Biochemist: The target is an HTH iclR-type domain-containing protein from Methylobacteriaceae: MPPAPRTKPGRPNLIEHHPRRAEIELARLAGGTLQEVADRFGVPRSSLHRHMTRMPVEEHARLKAVASALAEQQAALFRVAAIAIAAGPSRSPSFAHGAAR

The starting minibinder is: MSEEALEVLEQLVNDDIKLTELIKKIIESPNEEIERYLKQVEKVLEILKKHIEELEELEPDSEVFELIKKDKEKEVKVVEKMIRKVRKRLKEAA

Backbone model:
């Protein structure tokens, strides 16, 4: 019979002490499905589900916002950097307005 | 994830926002204003590099921080390239 010690107070979840815990959390919150994240990191889907649902509400909200923002802001930064590289100083706003002139 | 690490990740997001806003100003501004914005970009870039170091110190054995570090180092290289290209064009336009 399985010993009761596995259900002691403060029961560790497989994700809670996982060496890649933060990466797992961020991947899930950035939009990865439970199955995709579970497969990618080699963790049981049910353990991931329980971990994400037991997370305190405030912590979950902050982490979700950070995960979304990391991806969104990197994309925005690369976009404006590419425009600045291509445009250059000789293509100032006044020059752009008069492109046909 | 520790509270300190989460705070540093939030700071990294804010650094990207600041860089994006400054680069938009570089795109929109007349040439005589651009160098001031480039210097501000360099200052924010140094702050971003410090936040990467803080993240490494907080979680040195974490693969997640290695992936985030690689992503942010890529951002640094892209922004440094933008700085070089814009400065070169300013010099040639002068």
């Amino acid at each position: 019979m399985p010993p009761a010690p596995r259900t002691k107070p403060g029961r560790p979840n497989l994700i809670e002490h996982h060496p890649r815990r933060a990466e797992i959390e961020l991947a899930r919150l950035a939009g990865g499905t439970l199955q995709e994240v579970a497969d990618r990191f080699g963790v049981p889907r049910s353990s991931l589900h329980r971990h994400m649902t037991r997370m305190p509400v405030e912590e979950h909200a902050r982490l979700k916002a950070v995960a979304s923002a990391l991806a969104e802001q990197q994309a925005a930064l690369f976009r404006v950097a590419a425009i600045a590289i291509a445009a250059g100083p000789s293509r100032s706003p006044s020059f752009a307005h008069g492109a046909a002139r | 994830m520790s509270e300190e690490a989460l705070e540093v990740l939030e700071q990294l997001v804010n650094d990207d926002i600041k860089l994006t806003e400054l680069i938009k100003k570089i795109i929109e501004s007349p040439n005589e204003e651009i160098e001031r914005y480039l210097k501000q970009v360099e200052k924010v870039l140094e702050i971003l590099k410090k936040h990467i170091e803080e993240l490494e110190e907080l979680e040195p054995d974490s693969e997640v921080f290695e992936l985030i570090k690689k992503d942010k180092e890529k951002e640094v290289k892209v922004v440094e390239k933008m700085i070089r290209k814009v400065r070169k064009r300013l010099k040639e336009a002068a």

Structural biologist: All structures and binding changes here are computed predictions, not measurements.

Biochemist: Does p.Ser29Ala tend to improve or spoil binding?

Structural biologist: Neither, by prediction, so the starting design remains the parent, our best so far. This binder loop position makes no lasting target contact as serine or alanine.

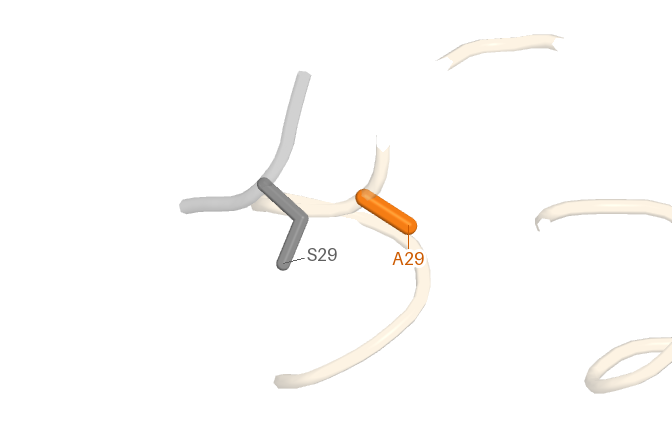
The p.Ser29Ala site, with old side chains gray, new ones orange and target residues blue in close-ups, though none is near enough here. The close-ups each come from a single predicted structure, whose polar contacts are dashed; some don't hold up in repeat predictions, and the text doesn't count them.

Biochemist: Does the candidate with p.Leu6Val, p.Glu75Arg and p.Val78Glu show enhanced affinity?

Structural biologist: No, predicted affinity is comparable, and the parent stays. Val6 loses target Val66, Arg75 trades target Gln74 and Phe78 for Val80, and Glu78 moves from target Phe78 to Leu77. The binder shifts, and new contacts may offset those lost.

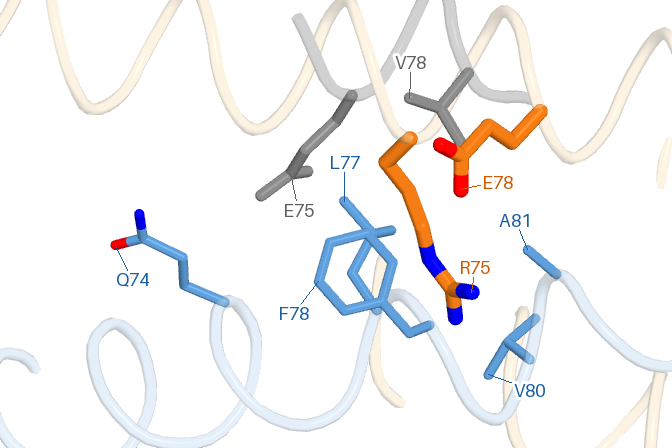
The p.Glu75Arg and p.Val78Glu swaps with target Gln74, Leu77, Phe78 and Val80.

Biochemist: In which direction does p.Ser62Gly push binding?

Structural biologist: Sharply upward in the prediction, making this the parent. Binder Ser62 has no stable target contact, whereas Gly62 grazes target Glu23, and binder Phe65 now rests against that glutamate too. Glycine's backbone freedom may let the loop seat the neighboring third helix better.

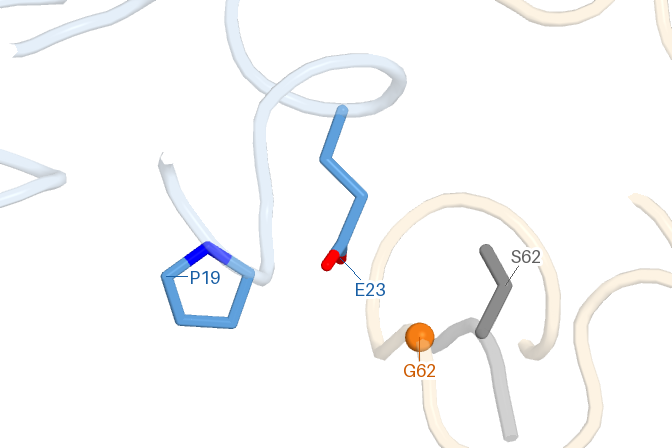
The p.Ser62Gly swap with target Pro19 and Glu23.

Biochemist: Do p.Glu7Lys, p.Lys24Glu and p.Glu56Asp together improve or spoil binding?

Structural biologist: They spoil predicted binding and are dropped. Binder position 7 still skims target Arg62, 24 still meets target Val80, and 56 stays off the interface. Binder Ile23 loses target Ala81. Repulsion between the new lysine and Arg62 is plausible, but no swap is isolated.

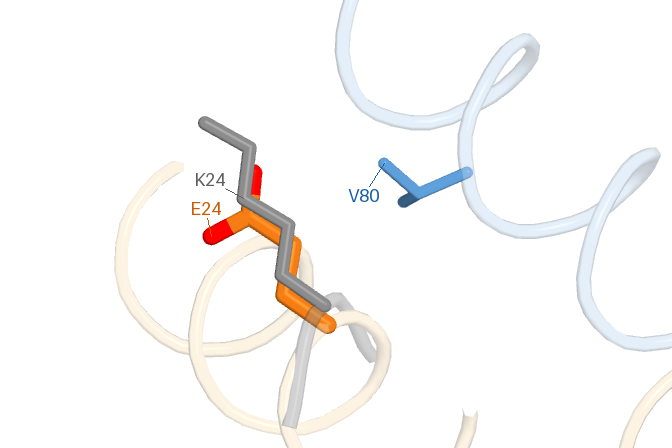
The p.Lys24Glu swap with target Val80.

Biochemist: Does p.Arg36Lys enhance affinity over the parent?

Structural biologist: No, computed affinity is comparable, so the parent stands. Both side chains are positive, and neither engages the target from this spot on the binder's second helix.

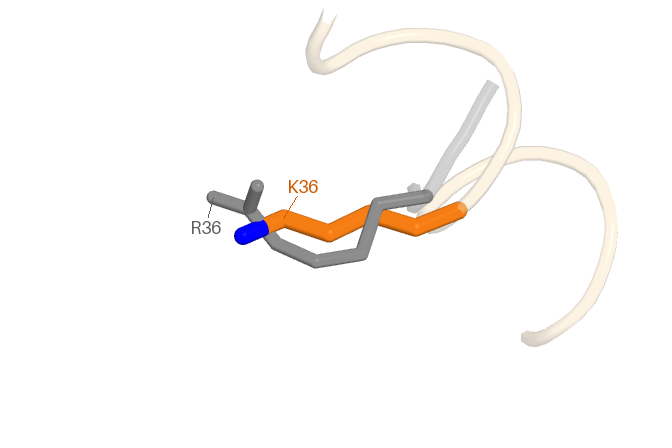
The p.Arg36Lys site, with no target residue near enough to draw.

Biochemist: Which way do p.Glu10Asp, p.Val86Met and p.Arg89Lys push binding?

Structural biologist: Steeply downward in the model, so none is kept. The shorter Asp10 retains the salt bridge to target Arg62 but loses Val66. Met86 leaves target Ala84 for Gly88 and Pro89, while position 89's hydrogen bond moves from the backbone of target Ala84 to Ile85. Added contacts with the target's loop apparently cannot replace those with its helix.

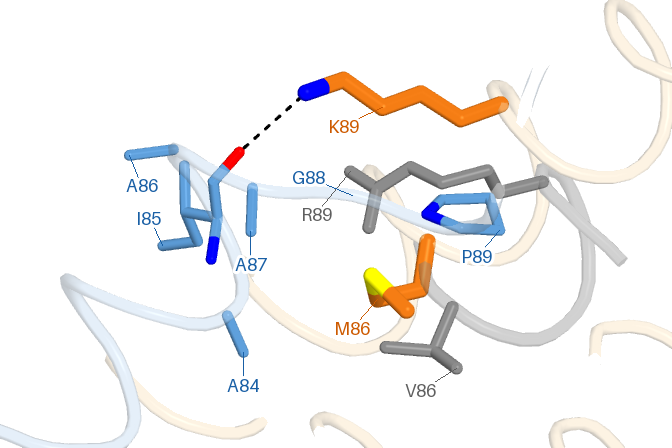
The p.Arg89Lys and p.Val86Met swaps with target Ala84 through Pro89.

Biochemist: Would p.Glu59Gly, p.Glu75Asp and p.Arg89Tyr help or harm binding?

Structural biologist: They are expected to harm it, and the parent stays. Gly59 loses a faint contact with target Ala22. Asp75 keeps the hydrogen bond to target Gln74 but loses Phe78, as does binder Lys74. Tyr89 lies against target Gly88 and Arg91, without arginine's hydrogen bond to the Ala84 backbone. That bond may matter, though the effects cannot be separated.

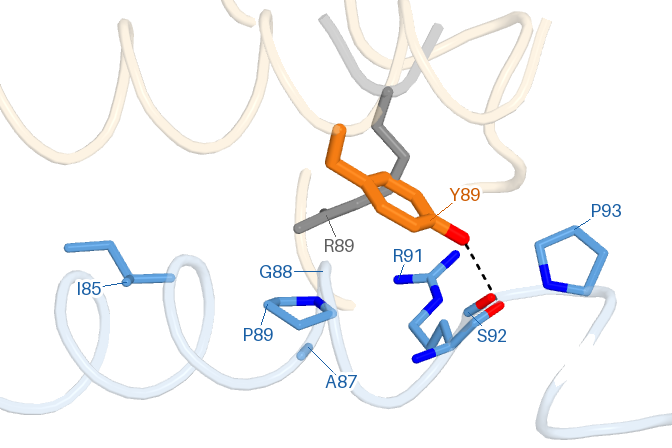
The p.Arg89Tyr swap with target Ile85, Gly88, Pro89 and Arg91.

Biochemist: Is affinity enhanced with p.Glu10Gln, p.Leu19Gly and p.Val64Gly?

Structural biologist: No, predicted affinity is greatly diminished, and the candidate is discarded. In the parent, Glu10 pairs with target Arg62, Leu19 meets target Leu77, and Val64 meets target Glu23 and Leu26. The candidate cannot be placed reliably, so its contacts are unknown. Putting glycines within helices could both remove packing and loosen the fold.

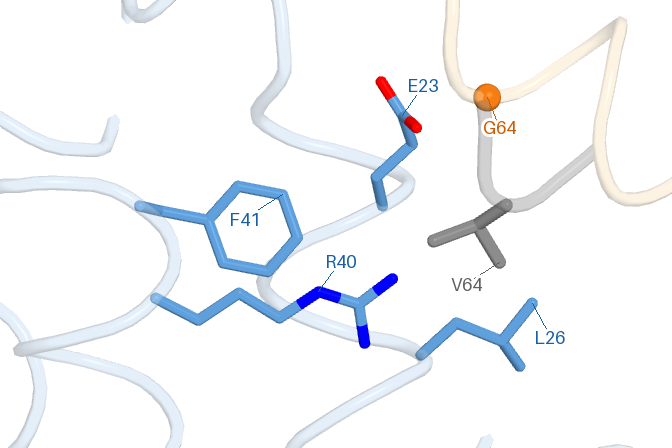
The p.Val64Gly swap, overlaid on the parent's pose, with target Glu23, Leu26, Arg40 and Phe41.

Biochemist: Where do p.Leu48Ala, p.Glu59Met and p.Lys77Arg take binding?

Structural biologist: Far downward, as modelled, so the parent remains. None of the new side chains holds the target, and of the old ones only Glu59 brushes it, at Ala22. Binder Met1 loses target Ala22, Glu25 and Leu26. The effect may be indirect, perhaps through poorer internal packing.

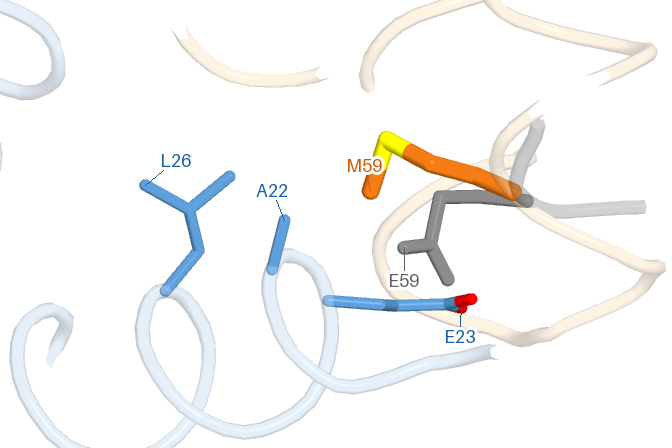
The p.Glu59Met swap with target Ala22, Glu23 and Leu26, the parent overlaid on the candidate's pose.

Biochemist: Do p.Ala5Leu, p.Ile27Leu and p.Glu75Ala tend to improve or spoil binding?

Structural biologist: They improve predicted binding, and all three enter the parent. Leu5 just reaches target Ala22, which alanine does not. Leu27 keeps target Ile83 and Ala84 but releases Val80. Ala75 retains only target Phe78, and binder Lys72 takes over hydrogen bonding to target Gln74. Removing a charge beside hydrophobic residues may help, but no single swap can be credited.

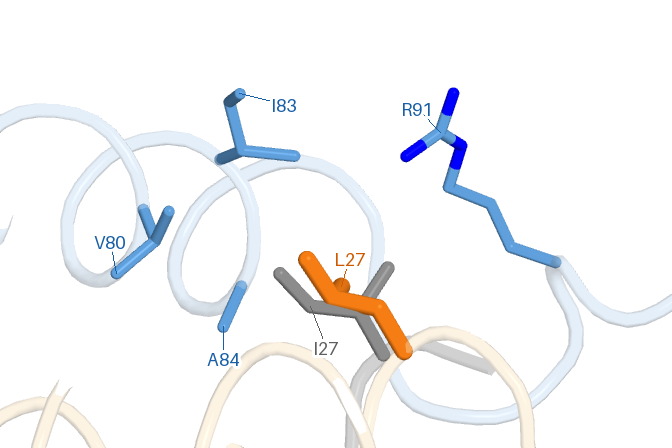
The p.Ile27Leu swap with target Val80, Ile83, Ala84 and Arg91.

Biochemist: Does the p.Glu28Gln candidate show enhanced affinity?

Structural biologist: No, it is predicted to be comparable and is not kept. Neither side chain engages the target. Binder Glu63 loses its salt bridge to target Arg40, apparently at little cost.

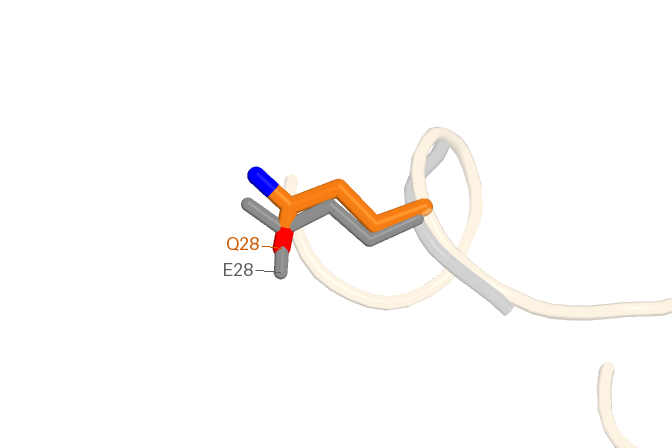
The p.Glu28Gln site, with no target residue within drawing range.

Biochemist: In which direction do p.Leu19Met, p.Asn31Asp and p.Lys72Arg push binding?

Structural biologist: Nowhere; the prediction stays put, as does the parent. Met19 preserves the hydrophobic contact with target Leu77, and position 31 grazes target Arg91 instead of Ser90. Arg72 still bonds to target Gln74 and adds a hydrogen bond to the Leu70 backbone, without evident net benefit.

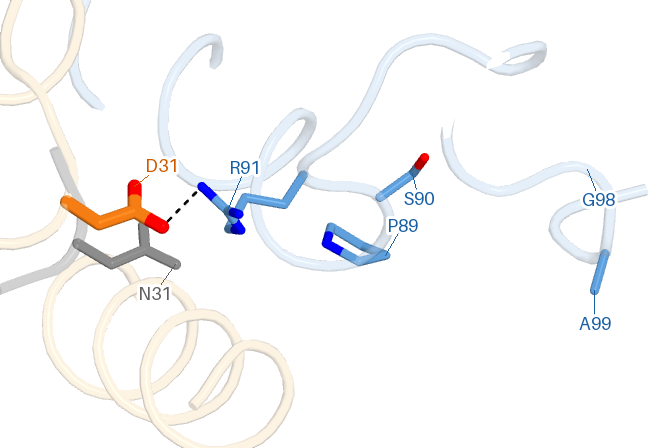
The p.Asn31Asp swap with target Pro89, Ser90 and Arg91.

Biochemist: Could you tell me whether p.Leu5Phe, p.Asn31Gln and p.Lys74Ala improve or spoil binding?

Structural biologist: They spoil it badly in the prediction and are dropped. Phe5 loses the light touch on target Ala22, Gln31 only skims the target's loop, much like asparagine, and Ala74 scarcely reaches target Phe78, where lysine's long chain had rested. Binder Thr20 also loses its hydrogen bond to target Leu77, and binder Phe65 leaves target Glu23, suggesting widespread loosening.

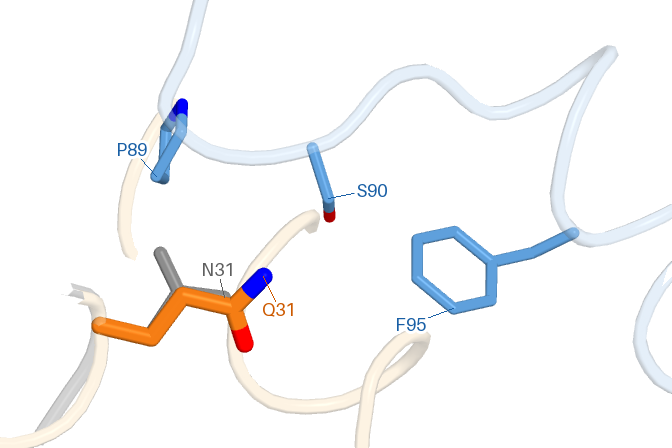
The p.Asn31Gln swap with target Pro89, Ser90 and Phe95, the parent overlaid on the candidate's pose.

Biochemist: Does p.Ile83Val raise affinity over the parent?

Structural biologist: No, expected affinity is similar, and the parent stays. The swap trims a carbon from a third-helix binder residue that has no persistent target contact either way.

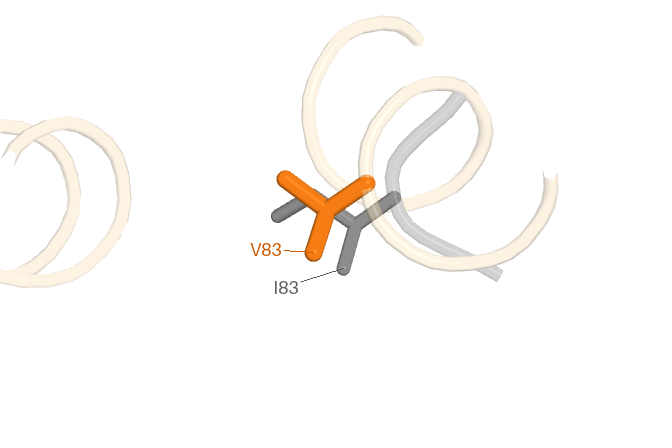
The p.Ile83Val site, with no target residue close enough to show.

Biochemist: Which way do p.Glu3Tyr, p.Leu19Ala and p.Val64Thr move binding?

Structural biologist: Computed binding holds level, so the parent is unchanged. Tyr3 gives up the salt bridge to target Arg62, Ala19 still reaches target Leu77, and Thr64, with its hydroxyl, adds a hydrogen bond to target Glu23. Gains and losses may cancel, or each may be small.

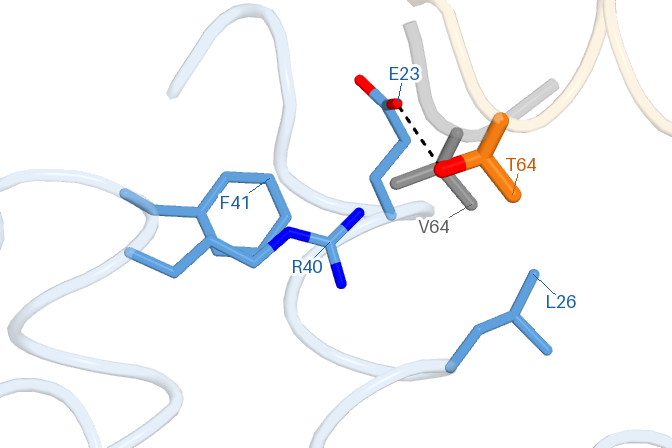
The p.Val64Thr swap with target Glu23, Leu26, Arg40 and Phe41.

Biochemist: Does p.Leu27Lys tend to improve or spoil binding?

Structural biologist: It seems to do neither in the model and is not adopted. Lys27 keeps target Ile83 but loses Ala84, while binder Lys85 gains target Ile85. Lysine's hydrocarbon stem may partly stand in for leucine.

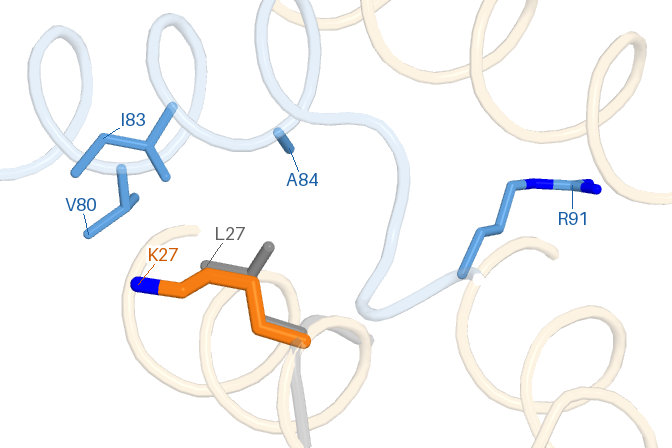
The p.Leu27Lys swap with target Val80, Ile83, Ala84 and Arg91.

Biochemist: Which design is best overall?

Structural biologist: The one carrying p.Ala5Leu, p.Ile27Leu, p.Ser62Gly and p.Glu75Ala, predicted to bind far better than the start: MSEELLEVLEQLVNDDIKLTELIKKILESPNEEIERYLKQVEKVLEILKKHIEELEELEPDGEVFELIKKDKEKAVKVVEKMIRKVRKRLKEAA

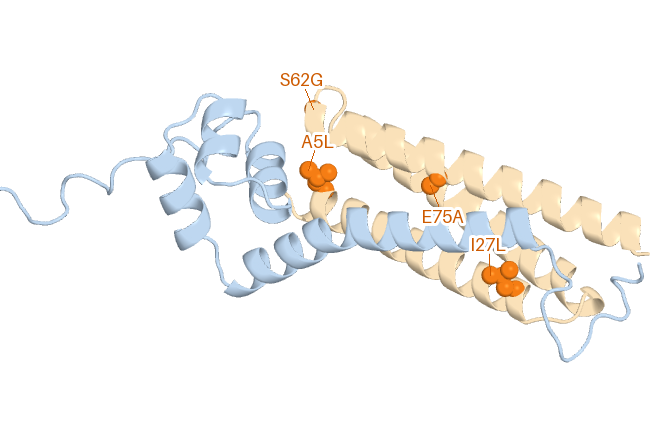
The whole final complex, with the target pale blue, the binder pale orange and side chains that differ from the start as orange spheres.

Biochemist: What does this target want from a binder?

Structural biologist: The predictions favor a hydrophobic face along the target's helix from Leu63 to Ile85. Binder Leu6, Leu9, Val13, Leu19, Ile23 and Leu27 supply it from the first helix, and Ala75, Val78, Val79 and Met82 from the third, with the stem of binder Lys74 against target Phe78. Polar contacts border it: acidic Glu10 with target Arg62, Lys72 with target Gln74, and Thr20 and Arg89 with the target's backbone.

The clearest single preference is glycine over serine at binder position 62, beside residues 63 to 65, which meet target Glu23. Binder positions 19 and 27 tolerate some variety, and conservative single swaps away from the interface change little.

The predictions disfavor candidates that put glycine in the contacting helices, place lysine near target Arg62, trim binder Leu48 or Lys74, or replace binder Arg89. Each of those warnings comes from combined swaps, so the individual culprits remain uncertain.